Target, ArpU family transcriptional regulator from Peribacillus (possibly one domain of it): MKENQPQFTEKEIHKLVIAELRKYKVLKIQLANLKERNRAGMSDLFPIIRERDEKNYLKVNQIERAIEESLDTLERELIEKKYLSTQDPTDLEVYLEMGIKKAKYYAKKKEALNSIATALGMI
Starting nanobody, numbered sequentially along the chain: QVQLVESGGGLVQAGGSLRLSCAASGFTLDGGVLRWYRQAPGKEREWVAAIRLLFDNTYYADSVKGRFTISRDNAKNTVYLQMNSLKPEDTAVYYCNVKPSFFSSSGDSYWGQGTQVTVSA

The structures and binding effects described here were all computed; none was measured.

### Y59W

The first mutant carried the CDR2 replacement Y59W and was predicted to bind far worse than the starting design, which remained the running best. In that design, Y59 packed on the target's E64, R65, E68 and E69. With tryptophan, modelling gave no reliable placement of the nanobody, so no new contacts can be described. The larger, differently shaped ring may not have fitted the space that tyrosine filled.

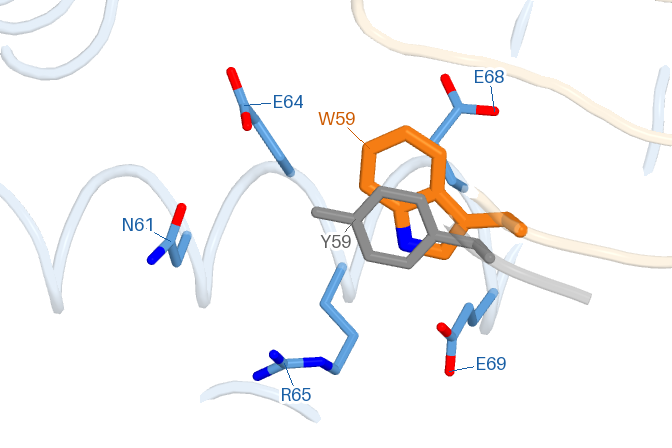
Close-up of Y59W, with the old side chain in gray, the new one in orange and the target's N61, E64, R65, E68 and E69 in blue. These views use one predicted model apiece and draw its polar contacts as dashes; a bond that most other predictions lack is treated as absent in the text.

### R52L/F55V

Two CDR2 residues were replaced together in R52L/F55V, and the mutant was expected to be a much weaker binder than the starting design, which was kept. R52 had formed salt bridges with the target's E68 and E80 and packed on E64, although it also lay near the like-charged K28. F55 had packed on L31, K35 and Y57. No dependable pose was obtained. Leucine cannot replace arginine's charge and valine is smaller than phenylalanine, but this mutant alone could not show which change mattered.

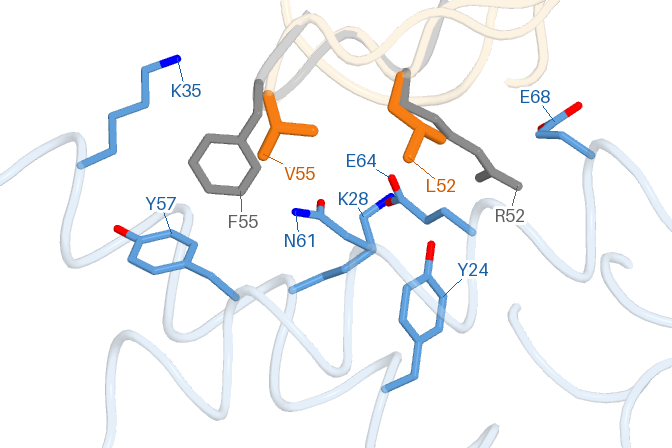
Close-up of R52L/F55V, laid onto the earlier design's pose, with target residues including K28, K35, Y57, E64 and E68.

### V33F/S104N

This mutant joined V33F in CDR1 to S104N in CDR3. It was predicted to destabilize the complex severely, and the starting design stayed in place. V33 had only grazed the target's E68, while the backbone of S104 had hydrogen-bonded to T86. The model did not settle on a credible interface. Phenylalanine's extra bulk may have been hard to accommodate beside E68, but the paired replacements leave the cause open.

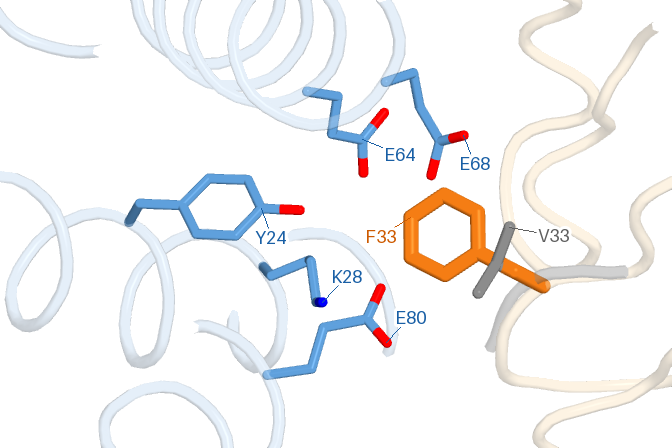
Close-up of V33F, with the target's Y24, K28, E64, E68 and E80.

### F55V

Here F55V was tested alone, and predicted affinity was far lower than for the starting design, which was retained. The phenylalanine in CDR2 had packed on the target's L31, K35 and Y57; no trustworthy pose showed what valine would touch instead. Valine is smaller and lacks an aromatic ring, so it probably could not fill the same contact. This replacement was therefore enough by itself for a large predicted loss, which leaves the contribution of R52L in the earlier double mutant unknown.

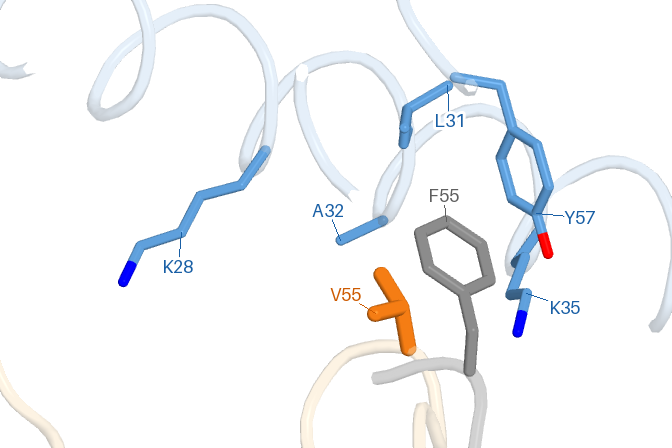
Close-up of F55V, with the target's K28, L31, A32, K35 and Y57.

### Y59E/K99I

Y59E in CDR2 was combined with K99I in CDR3, and the mutant was predicted to impair binding greatly relative to the starting design, which was not displaced. Y59 had packed among the target's E64, R65, E68 and E69. K99 had packed on E80, with the like-charged K81 nearby. Again, the complex could not be placed with confidence. A glutamate at position 59 would probably be repelled by the surrounding acids, though the effect of K99I was not separated.

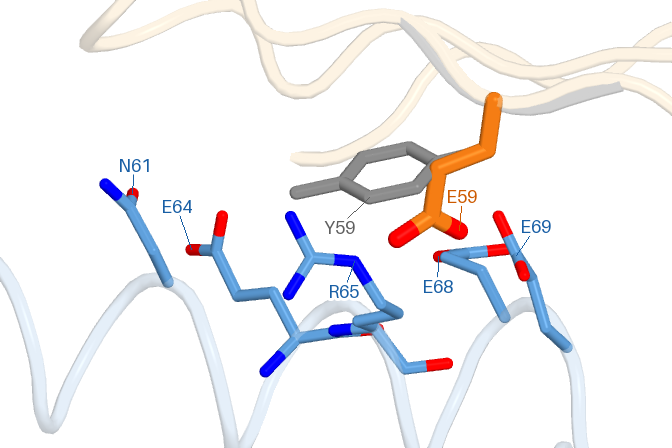
Close-up of Y59E, laid onto the earlier design's pose, with the target's N61, E64, R65, E68 and E69.

### R52Y

In CDR2, the replacement R52Y was expected to produce a much stronger binder than the starting design, and the mutant became the running best. Arginine's salt bridges with the target's E68 and E80 disappeared, as did its unfavorable proximity to K28. Y52 packed on E64 and E68 and hydrogen-bonded to E68. Nearby, R35 now packed on E68, W47 hydrogen-bonded to it, and the side chain of Y59 hydrogen-bonded to the backbone of N61. Tyrosine probably suited this site because it offered both an aromatic surface and a polar group without adding positive charge near K28.

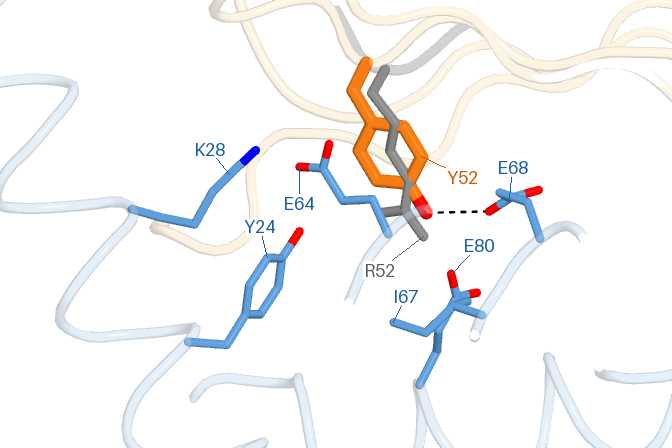
Close-up of R52Y, with target residues including K28, E64, E68 and E80.

### S101D/F102L

Next came S101D/F102L, a pair of CDR3 replacements. The mutant was predicted to bind better than the R52Y design and took over as the running best. Neither S101 nor D101 had a steady contact with the target. F102 had packed on Y24 and L84; L102 kept both contacts and added E80. The neighboring F103 also gained packing on Y24 and L84. The smaller leucine may have left more room for F103, but the contribution of S101D cannot be separated.

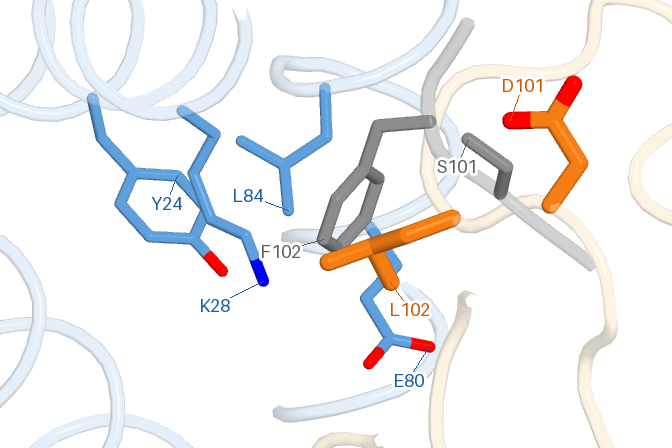
Close-up of S101D/F102L, with the target's Y24, K28, E80 and L84.

### L54R/F55S

With adjacent CDR2 residues replaced in L54R/F55S, predicted affinity was lower, and the running best was unchanged. L54 had packed on the target's K28 and A32, while its backbone hydrogen-bonded to K35. R54 kept only the backbone bond. F55 had packed on L31, K35 and Y57, whereas S55 made only slight contact with K28 and K35. Serine's small, polar side chain was probably a poor substitute for the phenylalanine ring, although arginine near K28 and K35 may also have contributed.

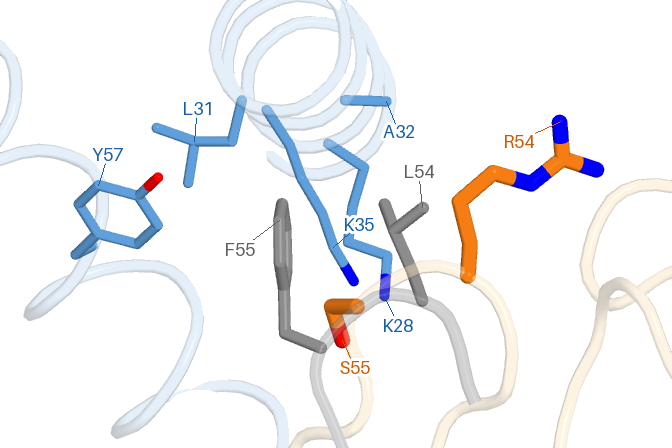
Close-up of L54R/F55S, with the target's K28, L31, A32, K35 and Y57.

### F55I/F103V

F55I in CDR2 and F103V in CDR3 were introduced together. The mutant was predicted to be a weaker binder than the running best, which was carried on. I55 kept packing on the target's Y57 but lost L31 and K35. F103 had packed on Y24, K25, K28 and L84 and shared a backbone-to-backbone hydrogen bond with T86; V103 merely skimmed this region. Both losses are consistent with aliphatic side chains covering less surface than phenylalanine, but their separate costs are unknown.

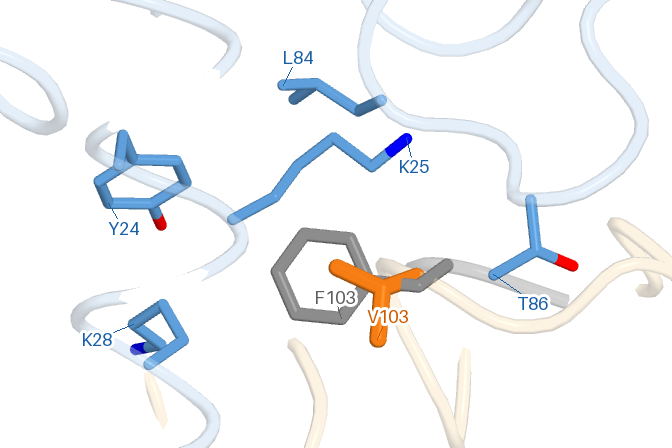
Close-up of F103V, with the target's Y24, K25, K28, L84 and T86.

### R35N

The single CDR1 replacement R35N was predicted to destabilize the complex strongly, so the running best did not change. R35 had formed salt bridges with the target's E68 and E80 and packed on E68 and R76, despite its like charge close to R76. No convincing pose was found for N35. Asparagine is shorter and uncharged, so it could not have replaced the salt bridges to the two acids.

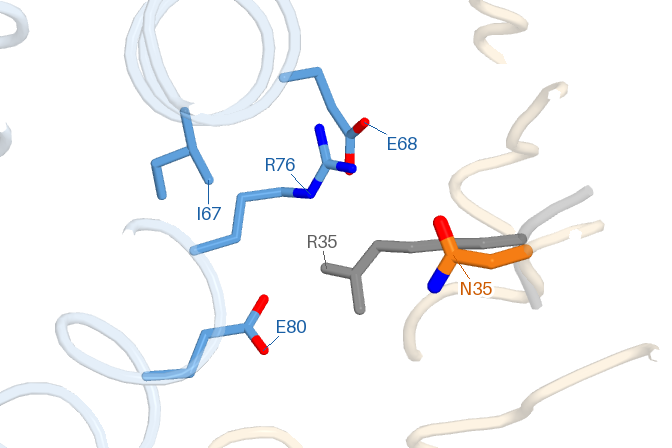
Close-up of R35N, with the target's I67, E68, R76 and E80.

### L102I

L102I, in CDR3, left predicted affinity essentially unchanged, and the running best was kept. L102 had packed on the target's Y24, E80 and L84, whereas I102 packed only on Y24. The contacts do not explain why this apparent loss carried no predicted cost. The two side chains are similar in size and greasiness, which may have made them nearly interchangeable.

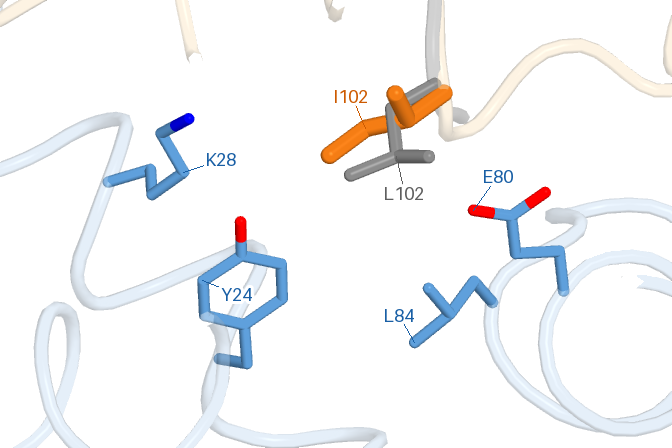
Close-up of L102I, with the target's Y24, K28, E80 and L84.

### V33Q

The CDR1 replacement V33Q was predicted to impair binding, leaving the running best as it was. V33 had grazed the target's E68; Q33 grazed both E68 and E80. Elsewhere, the nanobody's N57 gained a hydrogen bond to the target's Y57, but L102 lost its packing on E80 and L84. Since L102I had lost those same two contacts without a predicted penalty, they do not readily account for the result. The longer, polar glutamine may simply have suited this spot less well than valine.

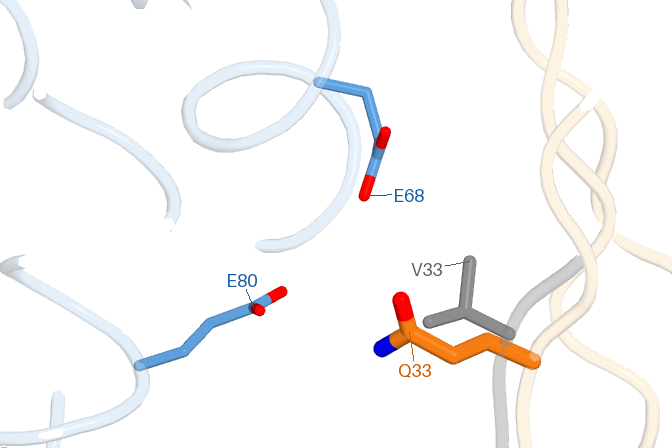
Close-up of V33Q, with the target's E68 and E80.

### G31T/L54D

G31T in CDR1 was paired with L54D in CDR2. This mutant was expected to be a stronger binder and became the running best. Neither G31 nor T31 had a steady target contact. L54 had packed on the target's K28 and A32; D54 gave up that packing but formed a salt bridge with K28. Its backbone kept the hydrogen bond to K35, although E64 lay nearby with like charge. Aspartate's negative charge probably suited the lysine-rich edge, but an effect of G31T cannot be excluded.

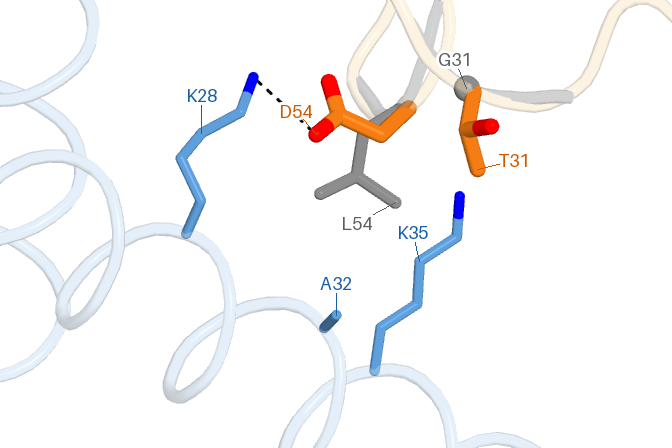
Close-up of G31T/L54D, with the target's K28, A32 and K35.

### R35K/F55W

This mutant combined R35K in CDR1 with F55W in CDR2 and was predicted to bind worse than the running best, which was retained. K35 preserved the salt bridges with the target's E68 and E80 but lost the packing on E68 and R76. W55 held every contact of F55 and added L34. Elsewhere, W47 lost its hydrogen bond to E68 and K99 its salt bridge with E80. Lysine's slimmer side chain may have been the weak point, though the pairing prevents a firm assignment.

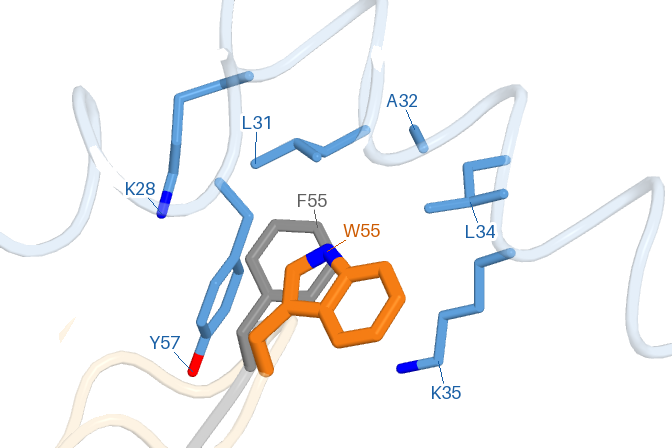
Close-up of F55W, with target residues including L31, L34, K35 and Y57.

### R35K/A50P

R35K was next joined to A50P in CDR2, and predicted affinity fell far below that of the running best, which stayed in place. K35 kept a salt bridge with the target's E68 but not with E80, and again lost its packing. P50 still packed on E68, as A50 had. Y59, however, no longer packed on E68 or E69. Proline's rigidity may have disturbed CDR2, but the two replacements were not separated.

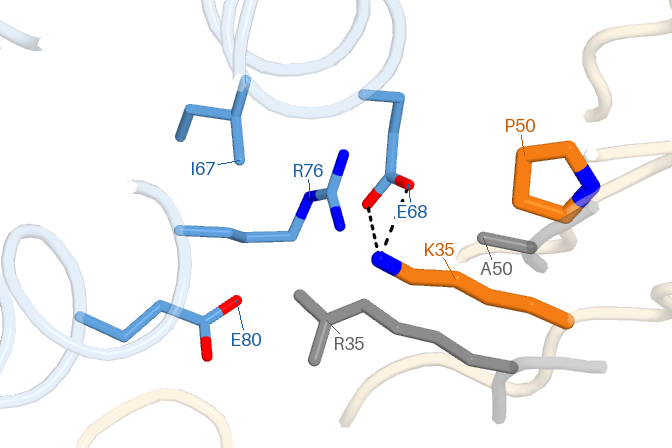
Close-up of R35K/A50P, with the target's I67, E68, R76 and E80.

### Y52K

Y52K in CDR2 was predicted to weaken the complex, so the running best was not replaced. K52 still packed on the target's E64 and E68 and exchanged tyrosine's hydrogen bond to E68 for a salt bridge. Around it, R35 lost packing on E68, W47 lost its hydrogen bond there, and F55 lost contact with the target's Y57. Lysine supplied charge but no aromatic ring, which may be why the salt bridge did not compensate.

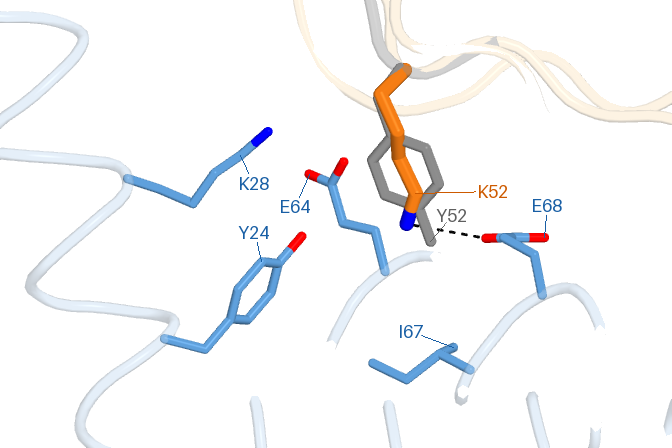
Close-up of Y52K, with target residues including K28, E64 and E68.

### The overall best design

The best design overall was the G31T/L54D mutant, which also carried R52Y and S101D/F102L. It was predicted to bind far better than the starting nanobody, with a confidently modelled interface.

Best design: QVQLVESGGGLVQAGGSLRLSCAASGFTLDTGVLRWYRQAPGKEREWVAAIYLDFDNTYYADSVKGRFTISRDNAKNTVYLQMNSLKPEDTAVYYCNVKPDLFSSSGDSYWGQGTQVTVSA

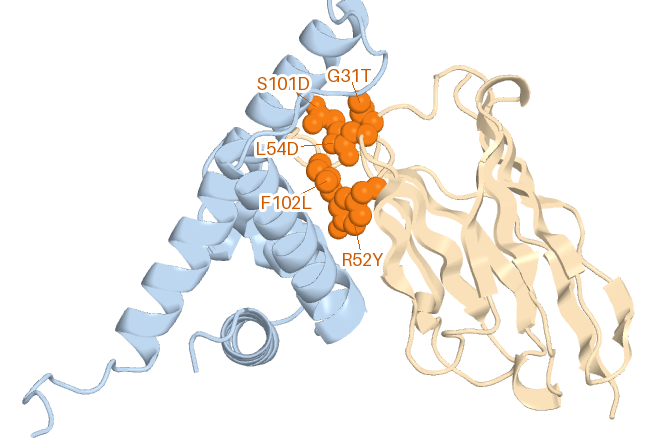
The whole complex, with the target in pale blue, the nanobody in pale orange and the side chains that differ from the start as orange spheres.

### What this target wants from a binder

The predictions favor a nanobody that reads the target's acidic helix face with a mixture of charge and aromatic surface. At position 35, arginine is preferred for its salt bridges to E68 and E80 and its packing; asparagine was predicted to be very costly, and lysine appeared only in weaker double mutants. Position 52 favors tyrosine over arginine or lysine, so positive charge alone is not enough beside E64 and E68. Position 59 also favors tyrosine: tryptophan did poorly, as did glutamate, though the latter was tested alongside K99I.

Position 55 needs a large aromatic side chain against L31, K35 and Y57. Valine alone was predicted to be very damaging, and phenylalanine remains the safest choice because tryptophan was tried only with R35K. Near K28 and K35, an acidic residue at position 54 looks favorable, with the caveat that it arrived with G31T. In CDR3, phenylalanine at position 103 appears useful against Y24 and L84, while position 102 accepts leucine or isoleucine. Position 33 is best left as a small valine.

The predictions advise against shrinking the aromatic contacts, placing acids among E64, E68 and E69, or trading R35 for a shorter uncharged residue.